# Refining a nanobody against a DUF5753 domain-containing protein

The target is a DUF5753 domain-containing protein from *Dactylosporangium*.

Target sequence: MRNFYESPELVVTMDHFVILRPAHVQYRLDFLEGVYVLQHPRSGRTRPAQEIRAQYGVHDVRLFHTSDRQTFGQVRRALIRALEWRAHYATSAEA

Starting nanobody, numbered sequentially along the chain: EVQLVESGGGLVQTGDSLRLSCAASGSIFGASYMAWFRQAPGKQRELVARVNSDGSTNYADFAKVRFTISRDTAKQTVYLQMSSLRPEDTAVYYCAVNIRFFAYWGQGTQVTVSS

The predicted pose of the binder on its target:
């Protein structure tokens, strides 16, 4: 079964969003709510960093951040696909 | 598309009360929560309070006694009643709604509490 995304820092699986660095933290996808992008203020000189954040229980957590727009897009799309796959799988399994 | 517009912010003195409002344009049918967050300069955005689809609420520890979140479902509006305001409550207050997996945000309203 392929992961939706893999890097030394981060893995997105069918069930989890896994941060590997600086410390291993694992978030269950079915407990993530309120996913959003937070863009850092523009300084006018460099491309601002972007964050993927979400609610996990009552906690607002930072799932991922980078100033590399291509990597950010890849991770965001992978998370969206994983969330959508889980929603579809749950619906299909009940039929 | 969902748009959120906050209002009710302003400059007040320590001990004052304020009521923030957030109205949604576009449908928020099926939203799992509406919430207020705040962000002070140089600090991370933090949850103040949320109201869930079942009517239950969650509050940050600093807000439990002094703040009350409520919702008018017919108007697609959420309110934050803030009492006994302190200078440390100075922040931009953001409204959010969660639909499926994603939060949608307003532009924020400034609350400034002078000593």
């Amino acid at each position: 079964m392929r992961n939706f995304y893999e890097s030394p820092e981060l893995v997105v699986t069918m069930d989890h969003f896994v941060i590997l660095r600086p410390a291993h933290v694992q978030y269950r996808l079915d407990f993530l709510e309120g996913v959003y992008v937070l863009q850092h203020p523009r300084s006018g000189r460099t491309r601002p960093a972007q964050e993927i954040r979400a609610q996990y229980g009552v906690h607002d957590v930072r799932l991922f951040h980078t100033s590399d727009r291509q990597t950010f897009g890849q991770v965001r799309r992978a998370l969206i696909r994983a969330l959508e796959w889980r929603a579809h799988y749950a619906t299909s399994a009940e039929a | 598309e969902v748009q959120l517009v906050e209002s009710g912010g302003g400059l007040v003195q320590t001990g004052d009360s304020l009521r923030l409002s957030c109205a949604a344009s576009g449908s928020i049918f099926g939203a799992s929560y509406m919430a207020w967050f705040r962000q002070a300069p140089g600090k991370q955005r933090e949850l103040v309070a949320r109201v869930n689809s079942d009517g239950s609420t969650n509050y940050a520890d600093f807000a439990k006694v002094r703040f009350t979140i409520s919702r008018d479902t017919a108007k697609q509006t959420v309110y934050l009643q803030m009492s006994s305001l302190r200078p440390e409550d100075t922040a931009v207050y953001y409204c959010a709604v969660n639909i499926r997996f994603f939060a949608y945000w307003g532009q924020g309203t400034q609350v400034t509490v002078s000593s």

Every structure, and every gain, loss or lack of change described here, is computed rather than measured.

## Step 1. Positions 33 and 52

Mutating the binder's tyrosine 33 to lysine and asparagine 52 to leucine is expected to help. In CDR1, Tyr33 rests against target Gln55, whereas Lys33 forms a salt bridge with target Glu33, taking over from binder Arg50. Binder Asn98 also shifts from target Gly34 to Gln55. Position 52 makes no lasting contact either way, so the new charge pair is the likelier cause, though the two mutations are not separated here. This variant becomes the parent for the next step.

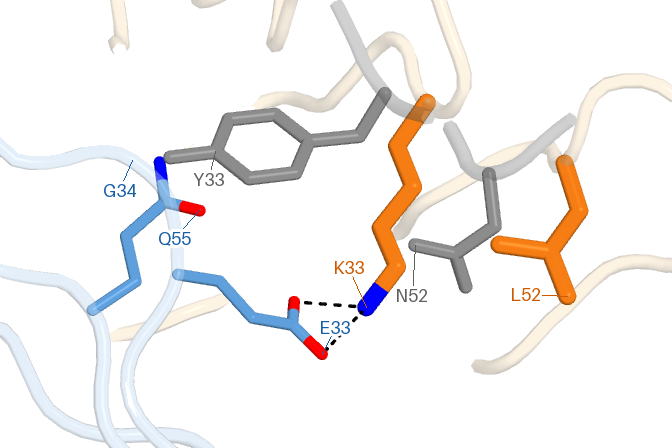
Tyrosine 33 to lysine and asparagine 52 to leucine, with old side chains gray, new ones orange, and target Glu33, Gly34 and Gln55 blue. Dashes in these pictures mark polar contacts in a single prediction; the discussion ignores those that don't recur across predictions.

## Step 2. Position 31

Changing alanine 31 to serine is expected to give a stronger binder. Neither CDR1 side chain steadily touches the target, so any effect is probably indirect. Elsewhere, binder Arg50 regains its salt bridge to target Glu33, and framework Gln44 reaches target His59 and the Asp60 backbone. Ser31 is kept.

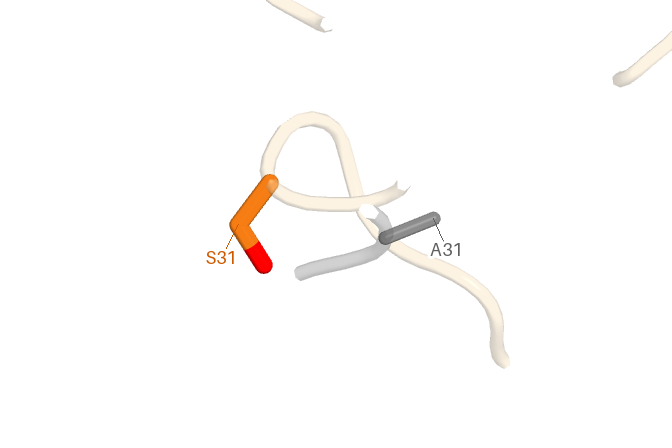
Alanine 31 to serine, with the old binder laid onto the new pose and no target residue near enough to draw.

## Step 3. Positions 50 and 98

Together, arginine 50 to lysine and asparagine 98 to histidine are expected to hurt greatly. In CDR2, Arg50 pairs with target Glu33 and hydrogen-bonds to target Gln55. Lysine keeps the charge but neither contact, perhaps because it lacks arginine's reach. In CDR3, His98 lies against target Glu33 and Gly34 but gives up asparagine's bond to Gln55. Framework contacts with target residues 58 to 60 also drop away. The parent stands.

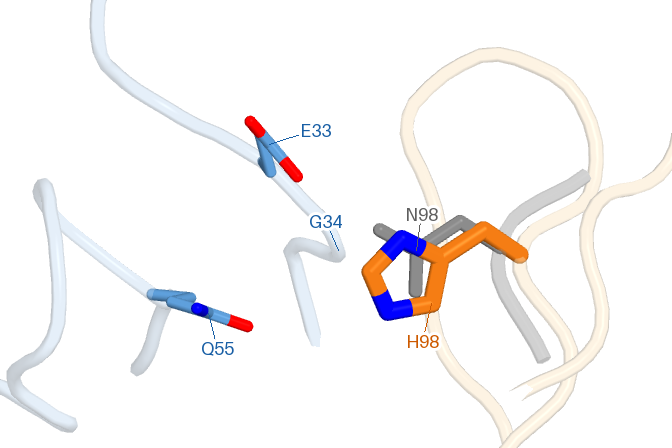
Asparagine 98 to histidine, beside target Glu33, Gly34 and Gln55.

## Step 4. Position 33

Returning lysine 33 to tyrosine is expected to make a far weaker binder. The salt bridge to target Glu33 disappears, and the ring only grazes that region. CDR3 gains some contacts while the framework loses others. This single mutation shows that the parent does better with lysine, plausibly because it complements the acidic Glu33. Lys33 stays.

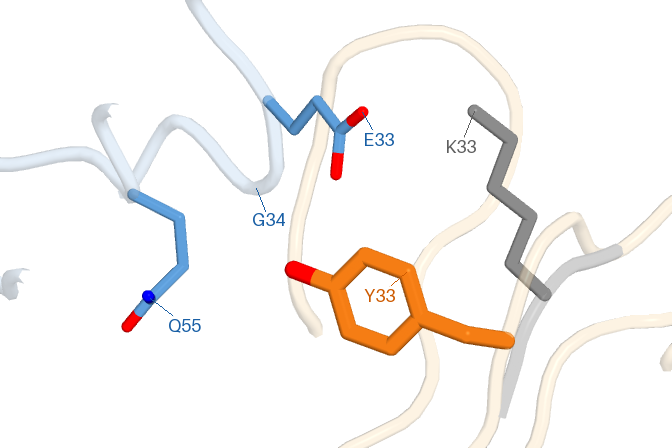
Lysine 33 to tyrosine, near target Glu33, Gly34 and Gln55.

## Step 5. Positions 98 and 102

With asparagine 98 to histidine and phenylalanine 102 to isoleucine, the variant is expected to be a much weaker binder. In the parent, Asn98 bonds to target Gln55 and Phe102 leans on target Ile80. The variant cannot be placed reliably on the target, so its contacts offer no explanation. Neither mutation is kept.

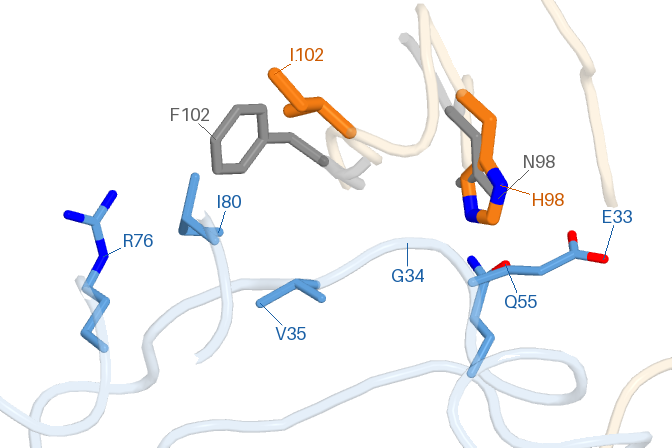
Asparagine 98 to histidine and phenylalanine 102 to isoleucine, laid onto the parent's pose near target Glu33, Gln55 and Ile80.

## Step 6. Positions 50 and 102

Mutating arginine 50 to glutamate and phenylalanine 102 to methionine is expected to hurt. Glu50 holds neither target Glu33 nor Gln55, and its negative charge may repel the former. Met102 touches target Val35 instead of Ile80, and binder Gln44 loses its contacts. Either mutation could be responsible, and both are dropped.

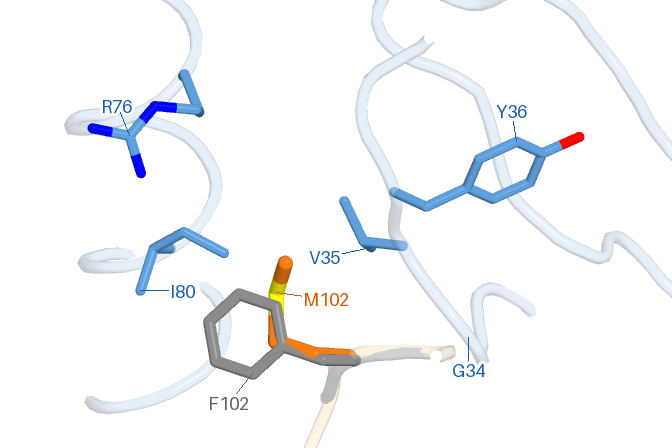
Phenylalanine 102 to methionine, with target Val35, Arg76 and Ile80.

## Step 7. Positions 58 and 102

A stronger binder is expected from asparagine 58 to lysine with phenylalanine 102 to tyrosine. Tyr102 keeps an aromatic ring against target Ile80, while binder position 58 has no stable contact in parent or variant. Binder Arg50 even loses its salt bridge, although it still lies against target Glu33. The contacts do not account for the gain. Both mutations enter the parent.

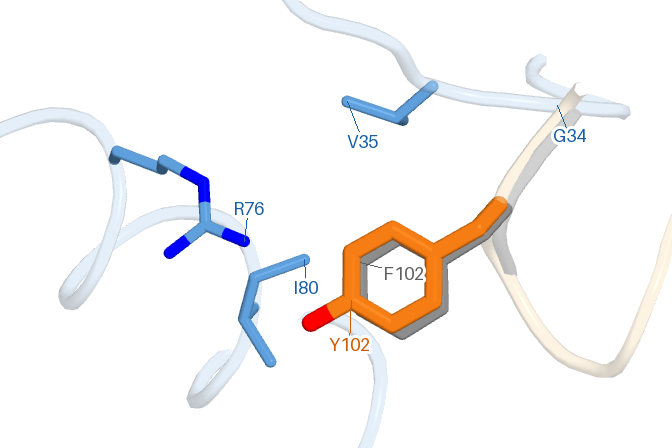
Phenylalanine 102 to tyrosine, with target Val35, Arg76 and Ile80.

## Step 8. Positions 101 and 102

Changing phenylalanine 101 to tyrosine and tyrosine 102 to phenylalanine is expected to give a weaker binder. Phe101 sits against Leu83, Glu84 and Ala87 of a target helix. Tyr101 adds a hydrogen bond to Glu84 but loses Ala87, suggesting that the hydroxyl disturbs the ring's fit. Position 102 still meets target Ile80. The parent is retained.

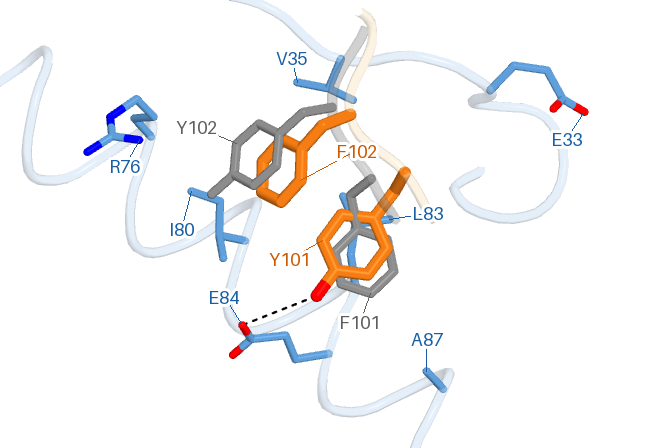
Phenylalanine 101 to tyrosine and tyrosine 102 to phenylalanine, with target Ile80, Leu83, Glu84 and Ala87.

## Step 9. Positions 50 and 102

The pairing of arginine 50 to histidine with tyrosine 102 to tryptophan is expected to hurt. The shorter His50 no longer engages target Glu33 or Gln55, and binder Gln44 and Trp105 also lose contacts. Trp102 covers target Val35 as well as Ile80, but broader packing here brings no net benefit. The variant is set aside.

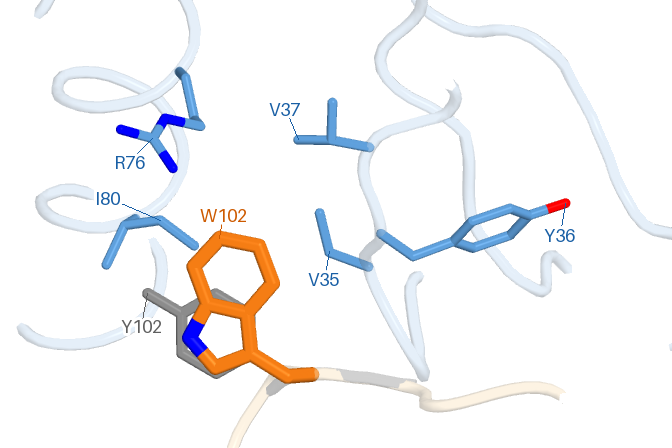
Tyrosine 102 to tryptophan, with target Val35, Tyr36 and Ile80.

## Step 10. Positions 101 and 102

Mutating phenylalanine 101 to leucine and tyrosine 102 to histidine is expected to yield a far weaker binder. Leu101 preserves the backbone hydrogen bond to target Val35 and touches Leu83 and Glu84, but misses Ala87. His102 only brushes target Ile80. Both smaller side chains appear to cover the helix less well, and neither is kept.

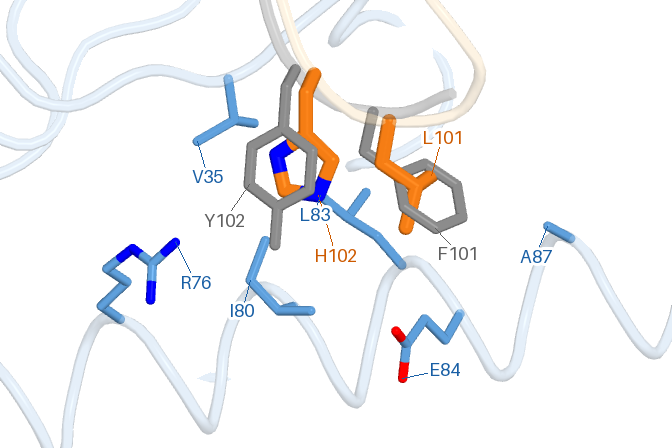
Phenylalanine 101 to leucine and tyrosine 102 to histidine, with target Ile80, Leu83, Glu84 and Ala87.

## Step 11. Position 103

On its own, alanine 103 to tyrosine is expected to hurt severely. Ala103 nestles against target Gly34 while its backbone hydrogen-bonds to that of target Val35. Such a close approach to a strand probably leaves little room for a ring, although the variant has no dependable pose to confirm this. Alanine remains.

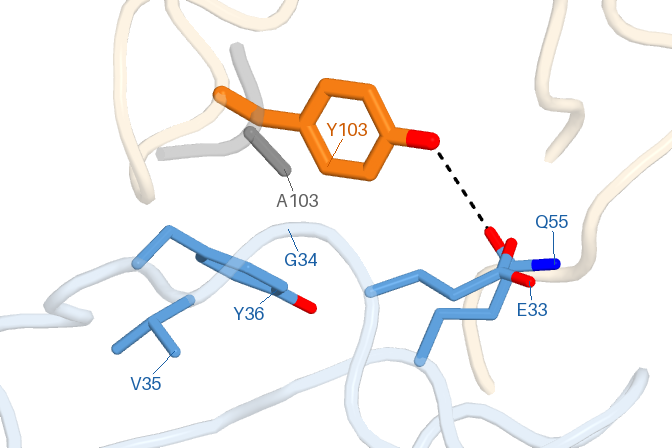
Alanine 103 to tyrosine, near target Gly34, Val35 and Tyr36.

## Step 12. Positions 50 and 98

The variant carrying arginine 50 to asparagine and asparagine 98 to tyrosine is expected to be a much weaker binder. Asn50 loses arginine's hold on target Glu33 and Gln55. Tyr98 still bonds to Gln55 and adds packing, but forfeits asparagine's hydrogen bond to the Glu33 backbone. Binder Gln44 and Trp105 lose contacts too, while Phe101 gains a backbone bond to target Gly34. The parent is unchanged.

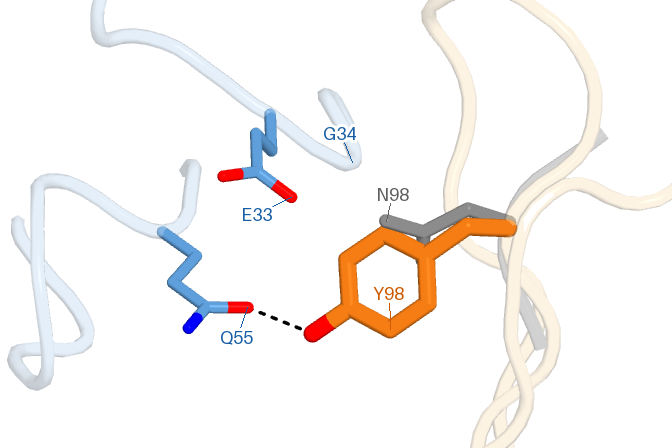
Asparagine 98 to tyrosine, with target Glu33, Gly34 and Gln55.

## Step 13. Positions 100 and 102

Changing arginine 100 to glycine and tyrosine 102 to phenylalanine is expected to make little difference. Position 100 only skims the target either way, Phe102 keeps contact with target Ile80, and framework Arg45 gains a salt bridge to target Asp60. Phe102 thus seems tolerable, pointing to Tyr101 as the likelier problem in step 8. Neither mutation is adopted.

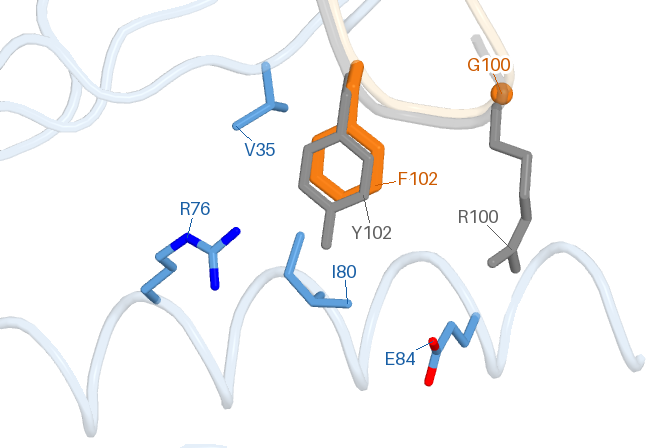
Arginine 100 to glycine and tyrosine 102 to phenylalanine, with target Val35, Ile80 and Glu84.

## Step 14. Positions 101 and 102

Combining phenylalanine 101 to proline with tyrosine 102 to leucine is expected to hurt greatly. Pro101 meets target Ile80, Leu83 and Glu84 but not Ala87, and Leu102 makes only glancing contacts. As in step 10, removing both six-membered rings seems to loosen the fit against the helix. The parent stays.

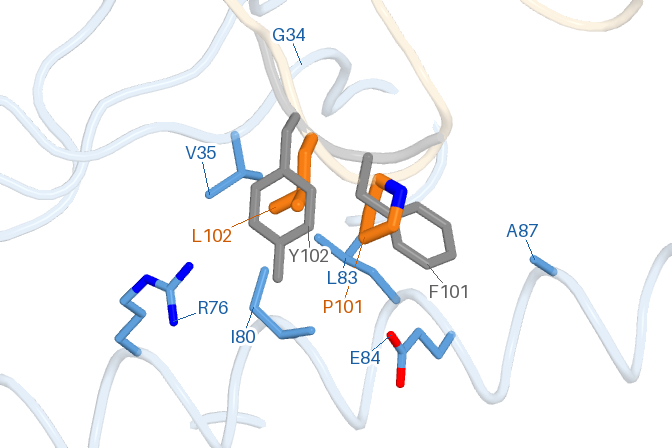
Phenylalanine 101 to proline and tyrosine 102 to leucine, with target Ile80, Leu83, Glu84 and Ala87.

## Step 15. Positions 98 and 101

Mutating asparagine 98 to tyrosine and phenylalanine 101 to methionine is expected to produce a far weaker binder. Tyr98 again bonds to target Gln55 but not to the Glu33 backbone. The flexible Met101 gains target Ile80 and loses Ala87. Binder Lys33 replaces Arg50 in bonding to Gln55, and framework Gln44 disengages. The loss cannot be assigned to one mutation, and both are discarded.

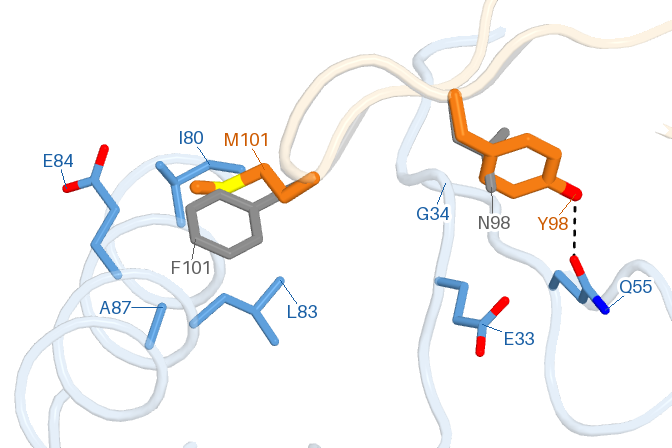
Asparagine 98 to tyrosine and phenylalanine 101 to methionine, with target Glu33, Gln55, Leu83 and Ala87.

## Step 16. Position 29

Changing phenylalanine 29 to serine is expected to leave binding about the same. Neither CDR1 residue engages the target consistently, and a salt bridge from binder Arg45 to target Asp60 again appears without evident benefit. The parent is retained.

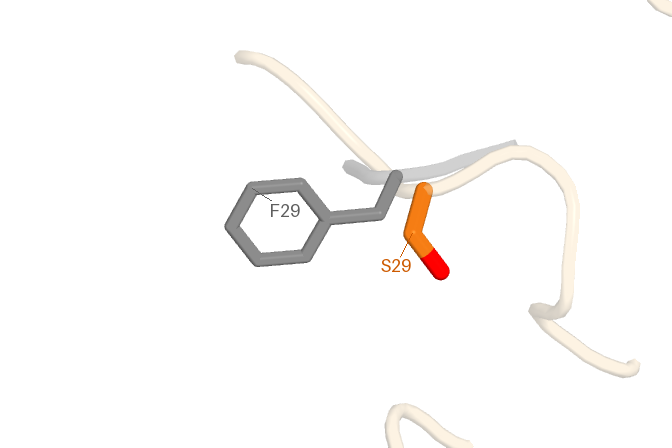
Phenylalanine 29 to serine, with no target residue near enough to draw.

## What the target wants from a binder

The best design is the parent established in step 7, carrying Ser31, Lys33, Leu52, Lys58 and Tyr102. It is expected to be a far stronger binder than the starting nanobody, and its interface is predicted with confidence.

Final sequence: EVQLVESGGGLVQTGDSLRLSCAASGSIFGSSKMAWFRQAPGKQRELVARVLSDGSTKYADFAKVRFTISRDTAKQTVYLQMSSLRPEDTAVYYCAVNIRFYAYWGQGTQVTVSS

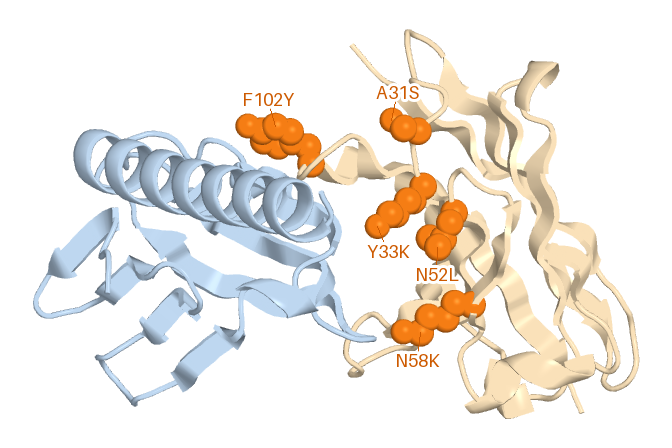
The final complex, with the target pale blue, the binder pale orange, and side chains that differ from the start as orange spheres.

Around target Glu33 and Gln55, the predictions favor a polar set of binder residues: positive Lys33, long Arg50 and compact, hydrogen-bonding Asn98. Against the target helix they favor two aromatic rings, with Phe101 spanning Leu83, Glu84 and Ala87, and tyrosine or perhaps phenylalanine at 102 covering Ile80. A small Ala103 suits the backbone pairing with target Val35. The unmutated framework completes the interface, with Gln44, Arg45 and Leu47 along target residues 58 to 60, and Phe37 and Trp105 against target Gln55. Ser31 is favored without a direct contact.

The predictions argue against tyrosine at binder positions 33 and 103. They also disfavor replacing Arg50, enlarging Asn98, replacing Phe101, or putting an aliphatic residue or histidine at 102, although these lessons rest on paired mutations.